# Shaping a minibinder for a Streptomyces Tat signal protein

The target is a Tat pathway signal sequence domain protein from Streptomyces, possibly just one domain of it. Its binding site runs along a helix rich in leucine and arginine and spills onto neighboring loops.

Target sequence: MSHTEPTRRHALTTAMGVTAAATLASVGFLSIPAVAASQPGPDPVKNDELKEALRSLEARRRRLLTGRPSANGWEMEKETDAGGSIWTCDIAGTPGPLTVAVRAGDVATVLTHVIRRFNYEIDELGTKNEAPALLGWTHPSKVRNSALPESNQASGTAVVIRPTWYPPGAQGGFTDVQKDTVRDILAECEGVVRWGGDDRRPYEGLFSIDVKPGDVRLAEIAGRIRGWNETPGEGAGTGPDPYQSARKRAADRLARQQA

Starting binder, 78 residues: MVDLYEALKILAELIPEAPPENQNGLKRFVLQAVKESEEKGELQINLEEFNRMFSDFAEEHGIRGVEEQKRIIRERLG

Modelled complex:
């Protein structure tokens, strides 16, 4: 029978996570001494062993998952980079680069696009005394009220840009031109992202996914963003004109809808 | 990406209907997938990678006829 010398299973690295090449093509499963002696095949697995293994895996899921939604309906998770949905992403075009922990897949695609457009078109991130420039996921135990939009950080579906410059409750952190660019970004995302500056208690640094899990609009806009990122001359670094008449109309329409 | 627990739960539900000669090997696959998940700290898997891992295990251990289980898992996970 086979033996394993450092066989690593890397099957799970395609989980968008960035855990250190979280790839491991692990062994095929061992049966040991085969003794030659040996053998009929391996001892039968009892149903109790199977049930215990599944309960163990479920217990690990429950350690990471809360079963509780944040304000936008997405499940809050207790860890990042630990096999769940929330993983650390790099923000291309920033020093370092900057990183943010967000929900992998379409959410990460959309939120990182928002951050990149901010960086290129509003104000460069990571080069000033921001302390910090970005926040992503926060532990659910720090969520005071899951009905508040900042709870979306605990589900990995929101980011905060420059929390010390744009703290909760404050207004006026953005110039009119910067707000016009925010409106263009929001319209480009077709309502999938909400700006916390529009909330009754404003939080101008906060950008949240504003659709429920399973809403096809998220997948549609994420797919378009990926297409732009793969096409020269498109994407976040292109500097689209927010004042082009069609874009401005779309931004104004969305702003009225989101008010 | 799919939840590994859900994929393995579906497979475990299918085991009693599998040919008797395959049942122990399928249970061993579930046990080893759980153990590997614990060692790697990974709770989600790409469905294609799950299927490859399952097929590799089946081939290594002489389990034939697993394509029906793979199809059902794909259909139920979506």
């Amino acid at each position: 029978m086979s033996h394993t010398e450092p066989t690593r299973r890397h099957a799970l690295t395609t989980a968008m996570g960035v855990t250190a090449a979280a790839t491991l093509a692990s062994v095929g499963f061992l049966s040991i001494p085969a003794v030659a002696a040996s053998q009929p095949g391996p001892d039968p697995v009892k149903n109790d062993e199977l049930k215990e293994a599944l309960r163990s895996l479920e217990a690990r899921r429950r350690r990471l998952l809360t079963g509780r939604p944040s304000a936008n309906g997405w499940e809050m998770e207790k860890e990042t980079d630990a096999g769940g949905s929330i993983w650390t992403c790099d923000i291309a075009g920033t020093p370092g680069p900057l990183t943010v922990a967000v929900r992998a897949g379409d959410v990460a695609t959309v939120l990182t696009h928002v951050i990149r457009r901010f960086n290129y078109e509003i104000d460069e991130l990571g080069t000033k005394n921001e302390a910090p420039a970005l926040l992503g996921w926060t532990h659910p135990s720090k969520v005071r009220n899951s009905a508040l939009p900042e709870s979306n950080q605990a589900s990995g579906t929101a980011v905060v840009i420059r929390p010390t410059w744009y703290p909760p409750g404050a207004q006026g952190g953005f110039t009119d031109v910067q707000k016009d660019t925010v409106r263009d970004i929001l319209a480009e995302c077709e309502g999938v992202v909400r700006w916390g500056g529009d909330d009754r208690r404003p939080y101008e640094g906060l950008f949240s996914i504003d659709v429920k899990p399973g809403d096809v609009r998220l997948a549609e806009i994420a797919g378009r963003i990926r297409g732009w990122n793969e096409t020269p001359g498109e994407g976040a670094g292109t500097g689209p004109d927010p004042y082009q008449s069609a874009r401005k109309r779309a931004a104004d329409r969305l702003a009225r809808q989101q008010a | 990406m799919v939840d590994l627990y859900e994929a393995l739960k579906i497979l475990a539900e299918l085991i009693p209907e599998a040919p008797p000669e395959n049942q122990n090997g399928l249970k061993r696959f579930v046990l080893q997938a759980v153990k590997e998940s614990e060692e790697k700290g990974e709770l989600q898997i790409n469905l294609e990678e799950f299927n490859r891992m399952f097929s590799d295990f089946a081939e290594e251990h002489g389990i034939r006829g697993v394509e029906e289980q793979k199809r059902i898992i794909r259909e139920r996970l979506g």

The binder's first two helices lie against the target helix around L50 to R61, and the second also meets the target loop from P42 to V45. Every structure here, and every gain, loss or tie, is a computed estimate rather than a measurement. Each candidate makes one mutation in the template, the best design so far.

## The rim and the target's V45 loop

In the binder's first helix, E6 grazes target R61. What does E to R at position 6 do?

Result: By the model, the candidate is about as likely to bind as the template. The pose shifts and R6 also grazes R61, perhaps too lightly for the reversed charge to matter.

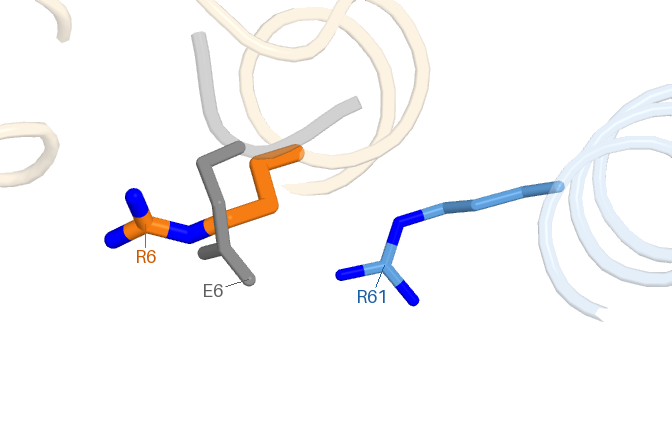
E to R at position 6 beside target R61, with the old side chain gray, the new one orange and target residues blue. Only one of the repeated predictions is pictured each time, with dashes for its possible hydrogen bonds; the text counts only contacts that most of the models share.

Binder E60, in the third helix, has no steady partner. What follows from E to H at position 60?

Result: The predicted chance of binding holds level. In a shifted pose, H60 brushes target V18, A22 and T23, apparently too faintly to help.

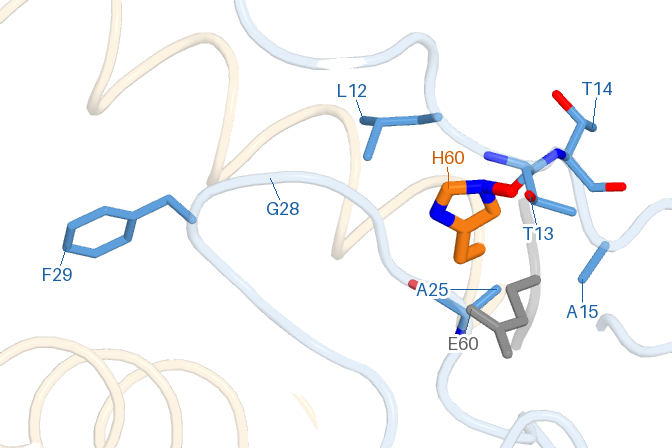
E to H at position 60, with target residues including L12, A15, A25 and F29.

Binder G25, in the second helix, makes no lasting contact. How does G to N at position 25 fare?

Result: The model sees little difference. The binder moves, N25 grazes target P42, and binder R28 loses its hydrogen bond to the backbone of target D43. That bond may be dispensable.

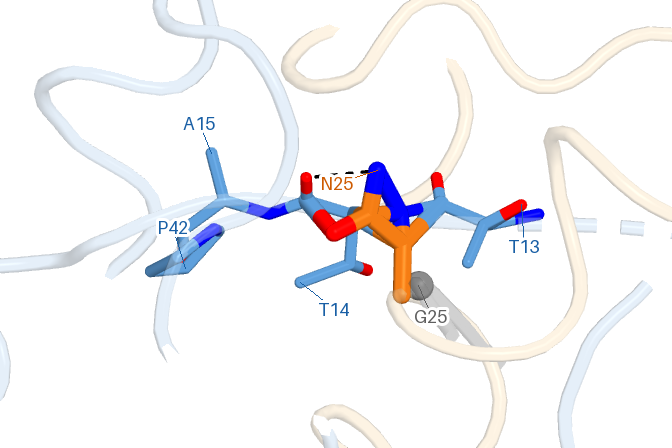
G to N at position 25 near target T13, T14, A15 and P42, with the old binder laid onto the new pose.

The template still has E60, without a steady target contact. What about E to T at position 60?

Result: Binding is predicted to be about equally likely. The pose changes, but T60 finds no partner either, suggesting that this position contributes little.

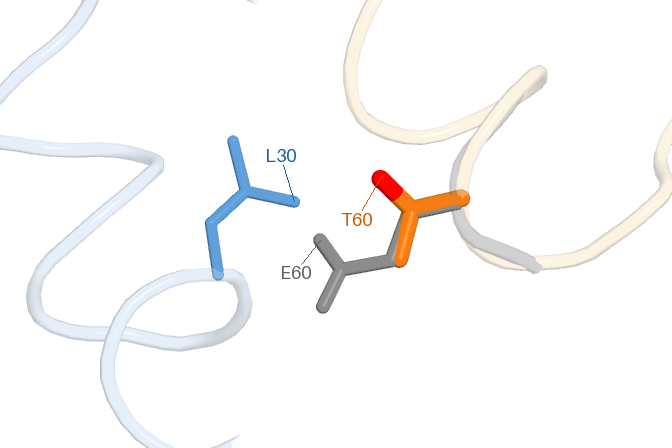
E to T at position 60 near target L30, with the old binder laid onto the new pose.

In the second helix, binder K27 packs against target V45 and hydrogen-bonds to its backbone and to target N47. What happens with K to S at position 27?

Result: The modelled likelihood of binding is much the same. S27 keeps the V45 packing but neither hydrogen bond. As the pose shifts, binder L31 gains packing against target L50, which may compensate.

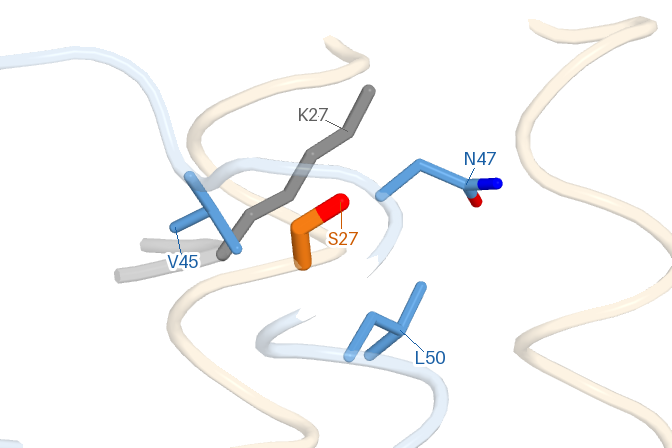
K to S at position 27, with target V45, N47 and L50.

## The binder's connecting loop

Binder N46, in the loop between the second and third helices, has no regular contact with the target. What does N to P at position 46 bring?

Result: This candidate is more likely to bind, by the model, and becomes the template. P46 has no steady contact either, but the pose shifts: binder Q44 gains a hydrogen bond to target E75, while binder G41 loses its backbone bond to target G83. Proline restricts the backbone, so it may help indirectly by shaping the loop.

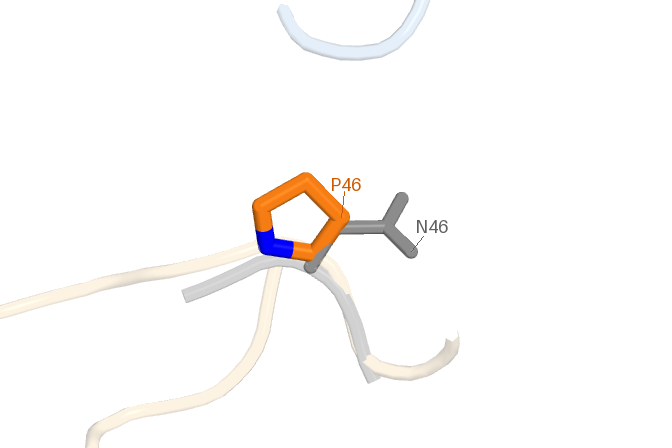
N to P at position 46, with the old binder laid onto the new pose and no target residue close enough to draw.

## Along the target's leucine-rich helix

Binder L8, in the first helix, lightly touches target L54 and L57. How does L to M at position 8 compare?

Result: The model rates the candidate less likely to bind, so L8 stays. M8 packs against L57, but in the altered pose binder Y5 loses its packing on target L54 and its hydrogen bond to target E58. Binder L43 also stops packing against target R61. One closer contact seems to cost several others.

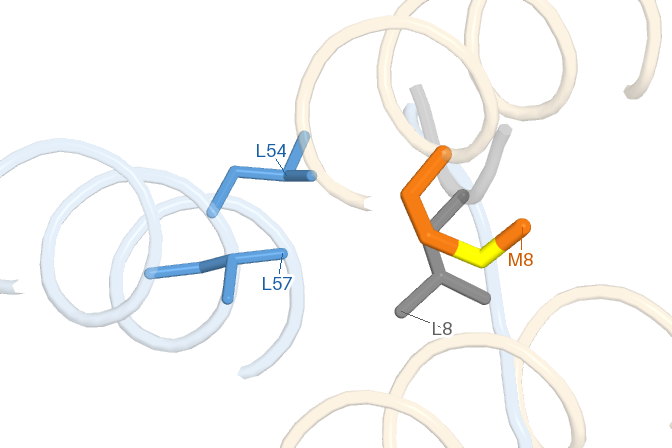
L to M at position 8, with target L54 and L57.

Just before the first helix, binder D3 lies against target R61 and forms a salt bridge with it. What is the effect of D to A at position 3?

Result: Binding becomes less likely in the model, and D3 is kept. A3 hardly reaches R61. The pose shifts, bringing binder L4 onto target L57 but breaking hydrogen bonds from binder Y5 to target E58 and from binder G41 to target S85. The likeliest cause is the lost charge pair, which alanine cannot replace.

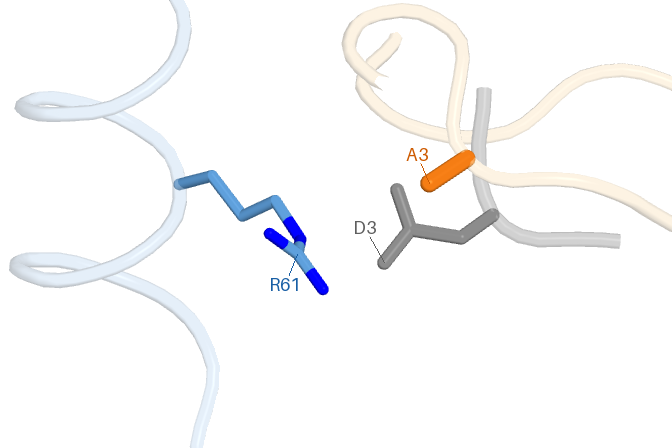
D to A at position 3, with target R61.

Binder K9, in the first helix, skims target L54. What comes of K to L at position 9?

Result: The predicted odds of binding hardly move. L9 still only skims L54, probably too distant to bury its hydrophobic surface. The shifted pose lacks the bond from binder Y5 to target E58, so losing that bond alone is unlikely to explain the two preceding declines.

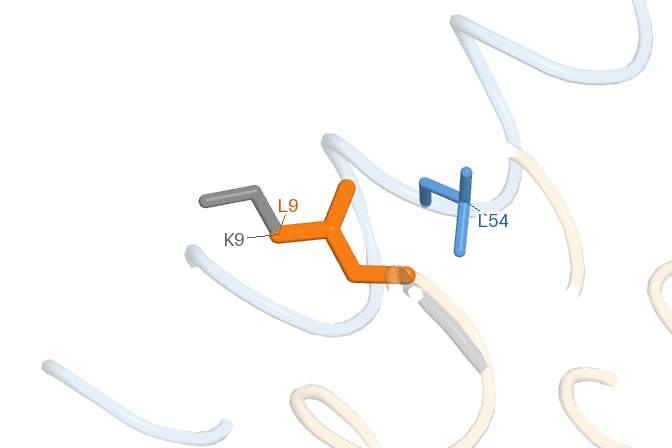
K to L at position 9 near target L54, with the old binder laid onto the new pose.

One turn along, binder A12 just reaches target L50 and L54. How does the model treat A to R at position 12?

Result: The candidate is roughly as likely to bind as the template. In a shifted pose, R12 packs against both leucines and binder L31 also meets L50. The cost of placing a charge beside hydrophobic residues may offset the added packing.

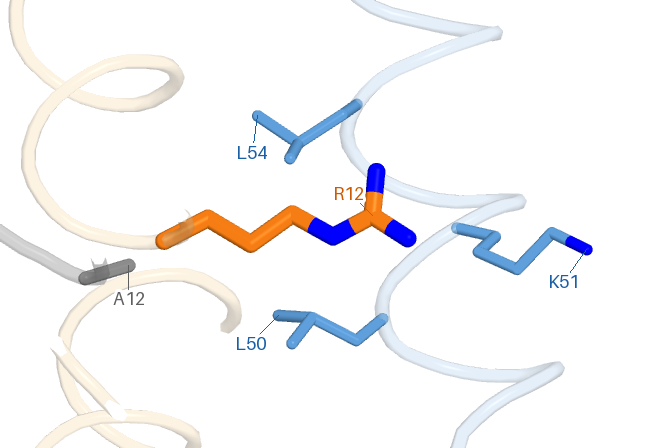
A to R at position 12, with target L50, K51 and L54.

## Around the edges and back to the target helix

At the binder's tip, M1 rests against target P213. What does M to I at position 1 change?

Result: By the model, binding is no more or less likely. I1 keeps the contact, and binder F57 gains one with target M16. Either hydrophobic side chain appears to suit the proline ring.

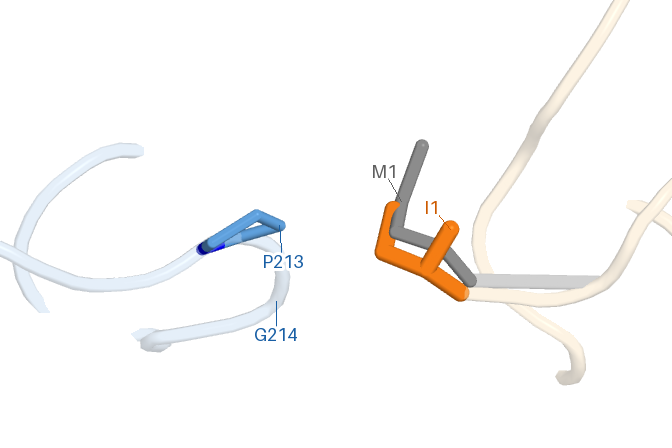
M to I at position 1, with target P213 and G214.

Binder N24, in the second helix, packs on target P44 and hydrogen-bonds to the backbone of target D43 and V45. What about N to Q at position 24?

Result: The model puts the two designs about level. After a shift in pose, Q24 packs on P44 and V45 and keeps only the V45 bond. The longer amide seems to do a similar job.

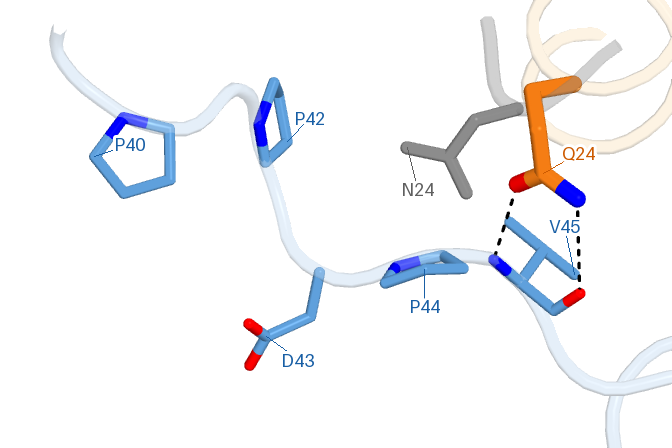
N to Q at position 24, with target P40 and P42 through V45.

In the first helix, binder Y5 packs against target L54, L57, E58 and R61, and hydrogen-bonds to E58. How does Y to F at position 5 turn out?

Result: The computed likelihood of binding is essentially unchanged. The pose shifts, and F5 retains the packing without the hydrogen bond. This suggests that the ring matters more than the hydroxyl.

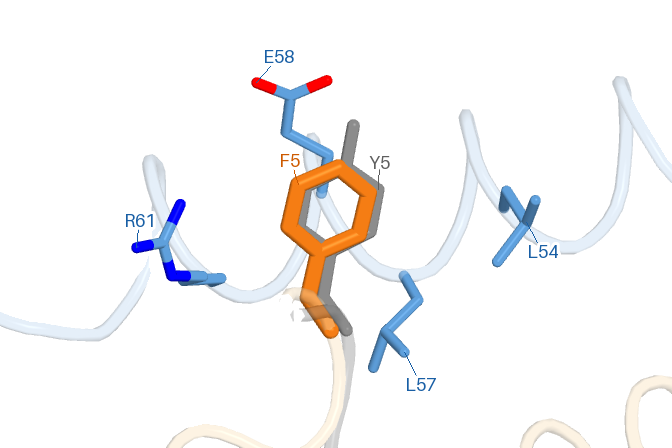
Y to F at position 5, with target L54, L57, E58 and R61.

Binder E39, late in the second helix, has no stable partner. What follows from E to Q at position 39?

Result: Binding remains about as likely, by the model. The pose moves and Q39 is also unpaired, so the charge here probably matters little.

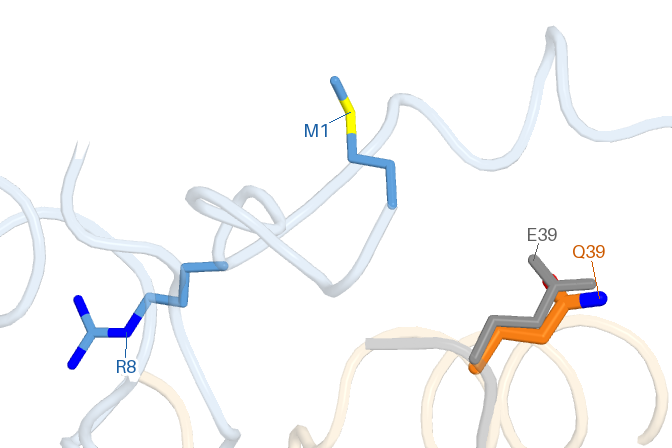
E to Q at position 39, with target M1 and R8.

## Polar contacts at the flanks

In the connecting loop, binder Q44 hydrogen-bonds to target E75. What happens with Q to R at position 44?

Result: The model finds this candidate more likely to bind, and it becomes the template, carrying P46 with it. R44 forms a salt bridge with E75 and packs against both E75 and target L65. Arginine plausibly serves twice, with a positive tip for the carboxylate and a long stem for the leucine.

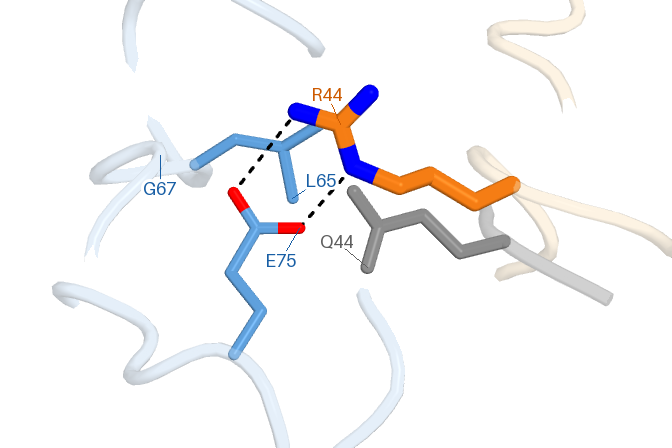
Q to R at position 44, with target L65, G67 and E75.

In the third helix, binder D56 forms a salt bridge with target R9. What does D to R at position 56 do?

Result: The predicted chance of binding stays about the same. The pose shifts and R56 has no steady contact, so this bridge appears optional.

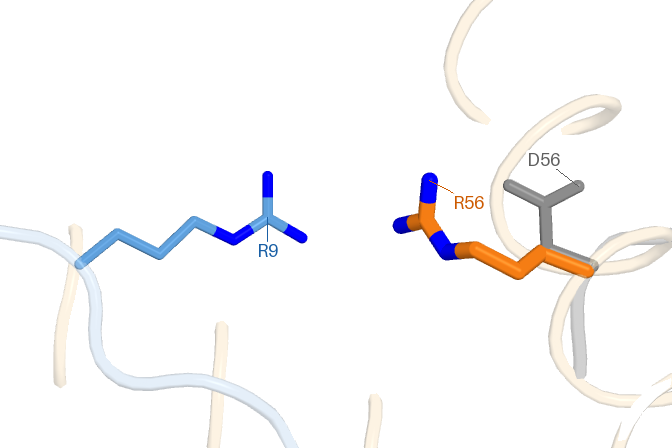
D to R at position 56 near target R9, with the old binder laid onto the new pose.

## Beside the hydrophobic strip

Binder L4, at the start of the first helix, grazes target L57. How does L to W at position 4 fare?

Result: The candidate is less likely to bind, by the model, and L4 remains. W4 packs against L57, but the pose changes and binder R44 loses its packing on target L65. The bulky ring may push the binder out of a better fit.

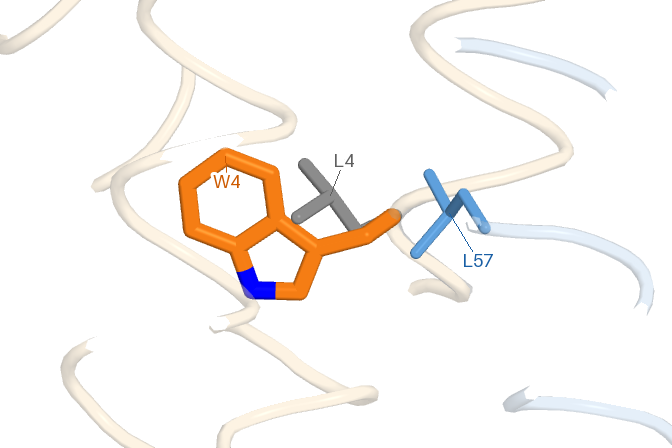
L to W at position 4 near target L57, with the old binder laid onto the new pose.

In the second helix, binder L31 packs against target V45. What comes of L to R at position 31?

Result: In the model, the likelihood of binding is little changed. R31 packs on target V45 and E49 and forms salt bridges with target D43 and E49. In the shifted pose, binder K27 also meets target L50, and binder R28 packs on D43. The contacts do not explain why these additions bring no gain.

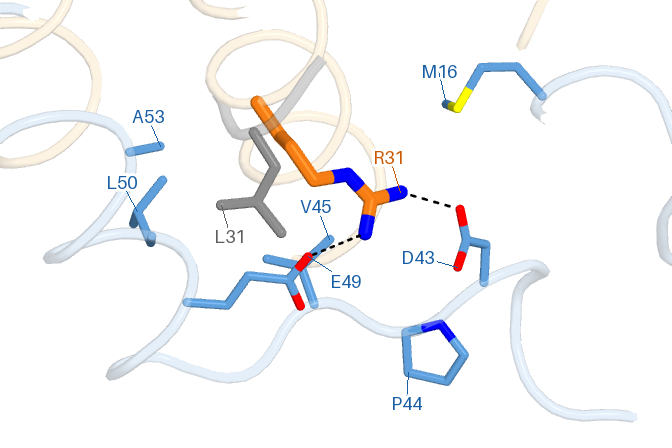
L to R at position 31, with target residues including D43, V45, E49 and L50.

## What this target wants

The best design combines N to P at position 46 with Q to R at position 44. By the model it is far more likely to bind than the starting binder, and its interface is predicted with confidence.

Final sequence: MVDLYEALKILAELIPEAPPENQNGLKRFVLQAVKESEEKGELRIPLEEFNRMFSDFAEEHGIRGVEEQKRIIRERLG

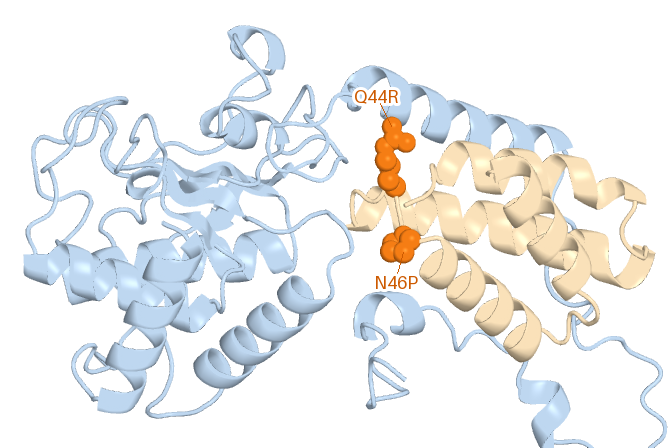
The final complex, with the target pale blue, the binder pale orange and the side chains that differ from the start as orange spheres.

The predictions favor an acidic side chain at binder position 3 for target R61, and an aromatic ring at position 5 over target L54, L57, E58 and R61. In the connecting loop, they favor arginine at 44, reaching target E75 and L65, and proline at 46.

Binder V30, V34 and L43 provide hydrophobic packing along the target helix, while binder S37 and E38 meet target R60, though none of these is tested by mutation. Binder positions 24, 27, 28 and 31 hold the target's V45 loop, and the model tolerates the substitutions tried at 24, 27 and 31.

The predictions argue against removing the acid at binder position 3, or replacing the leucines beside target L57 with tryptophan at 4 or methionine at 8. Extra contacts alone do not reliably raise the predicted chance of binding, and seem worth having only when the rest of the interface stays seated.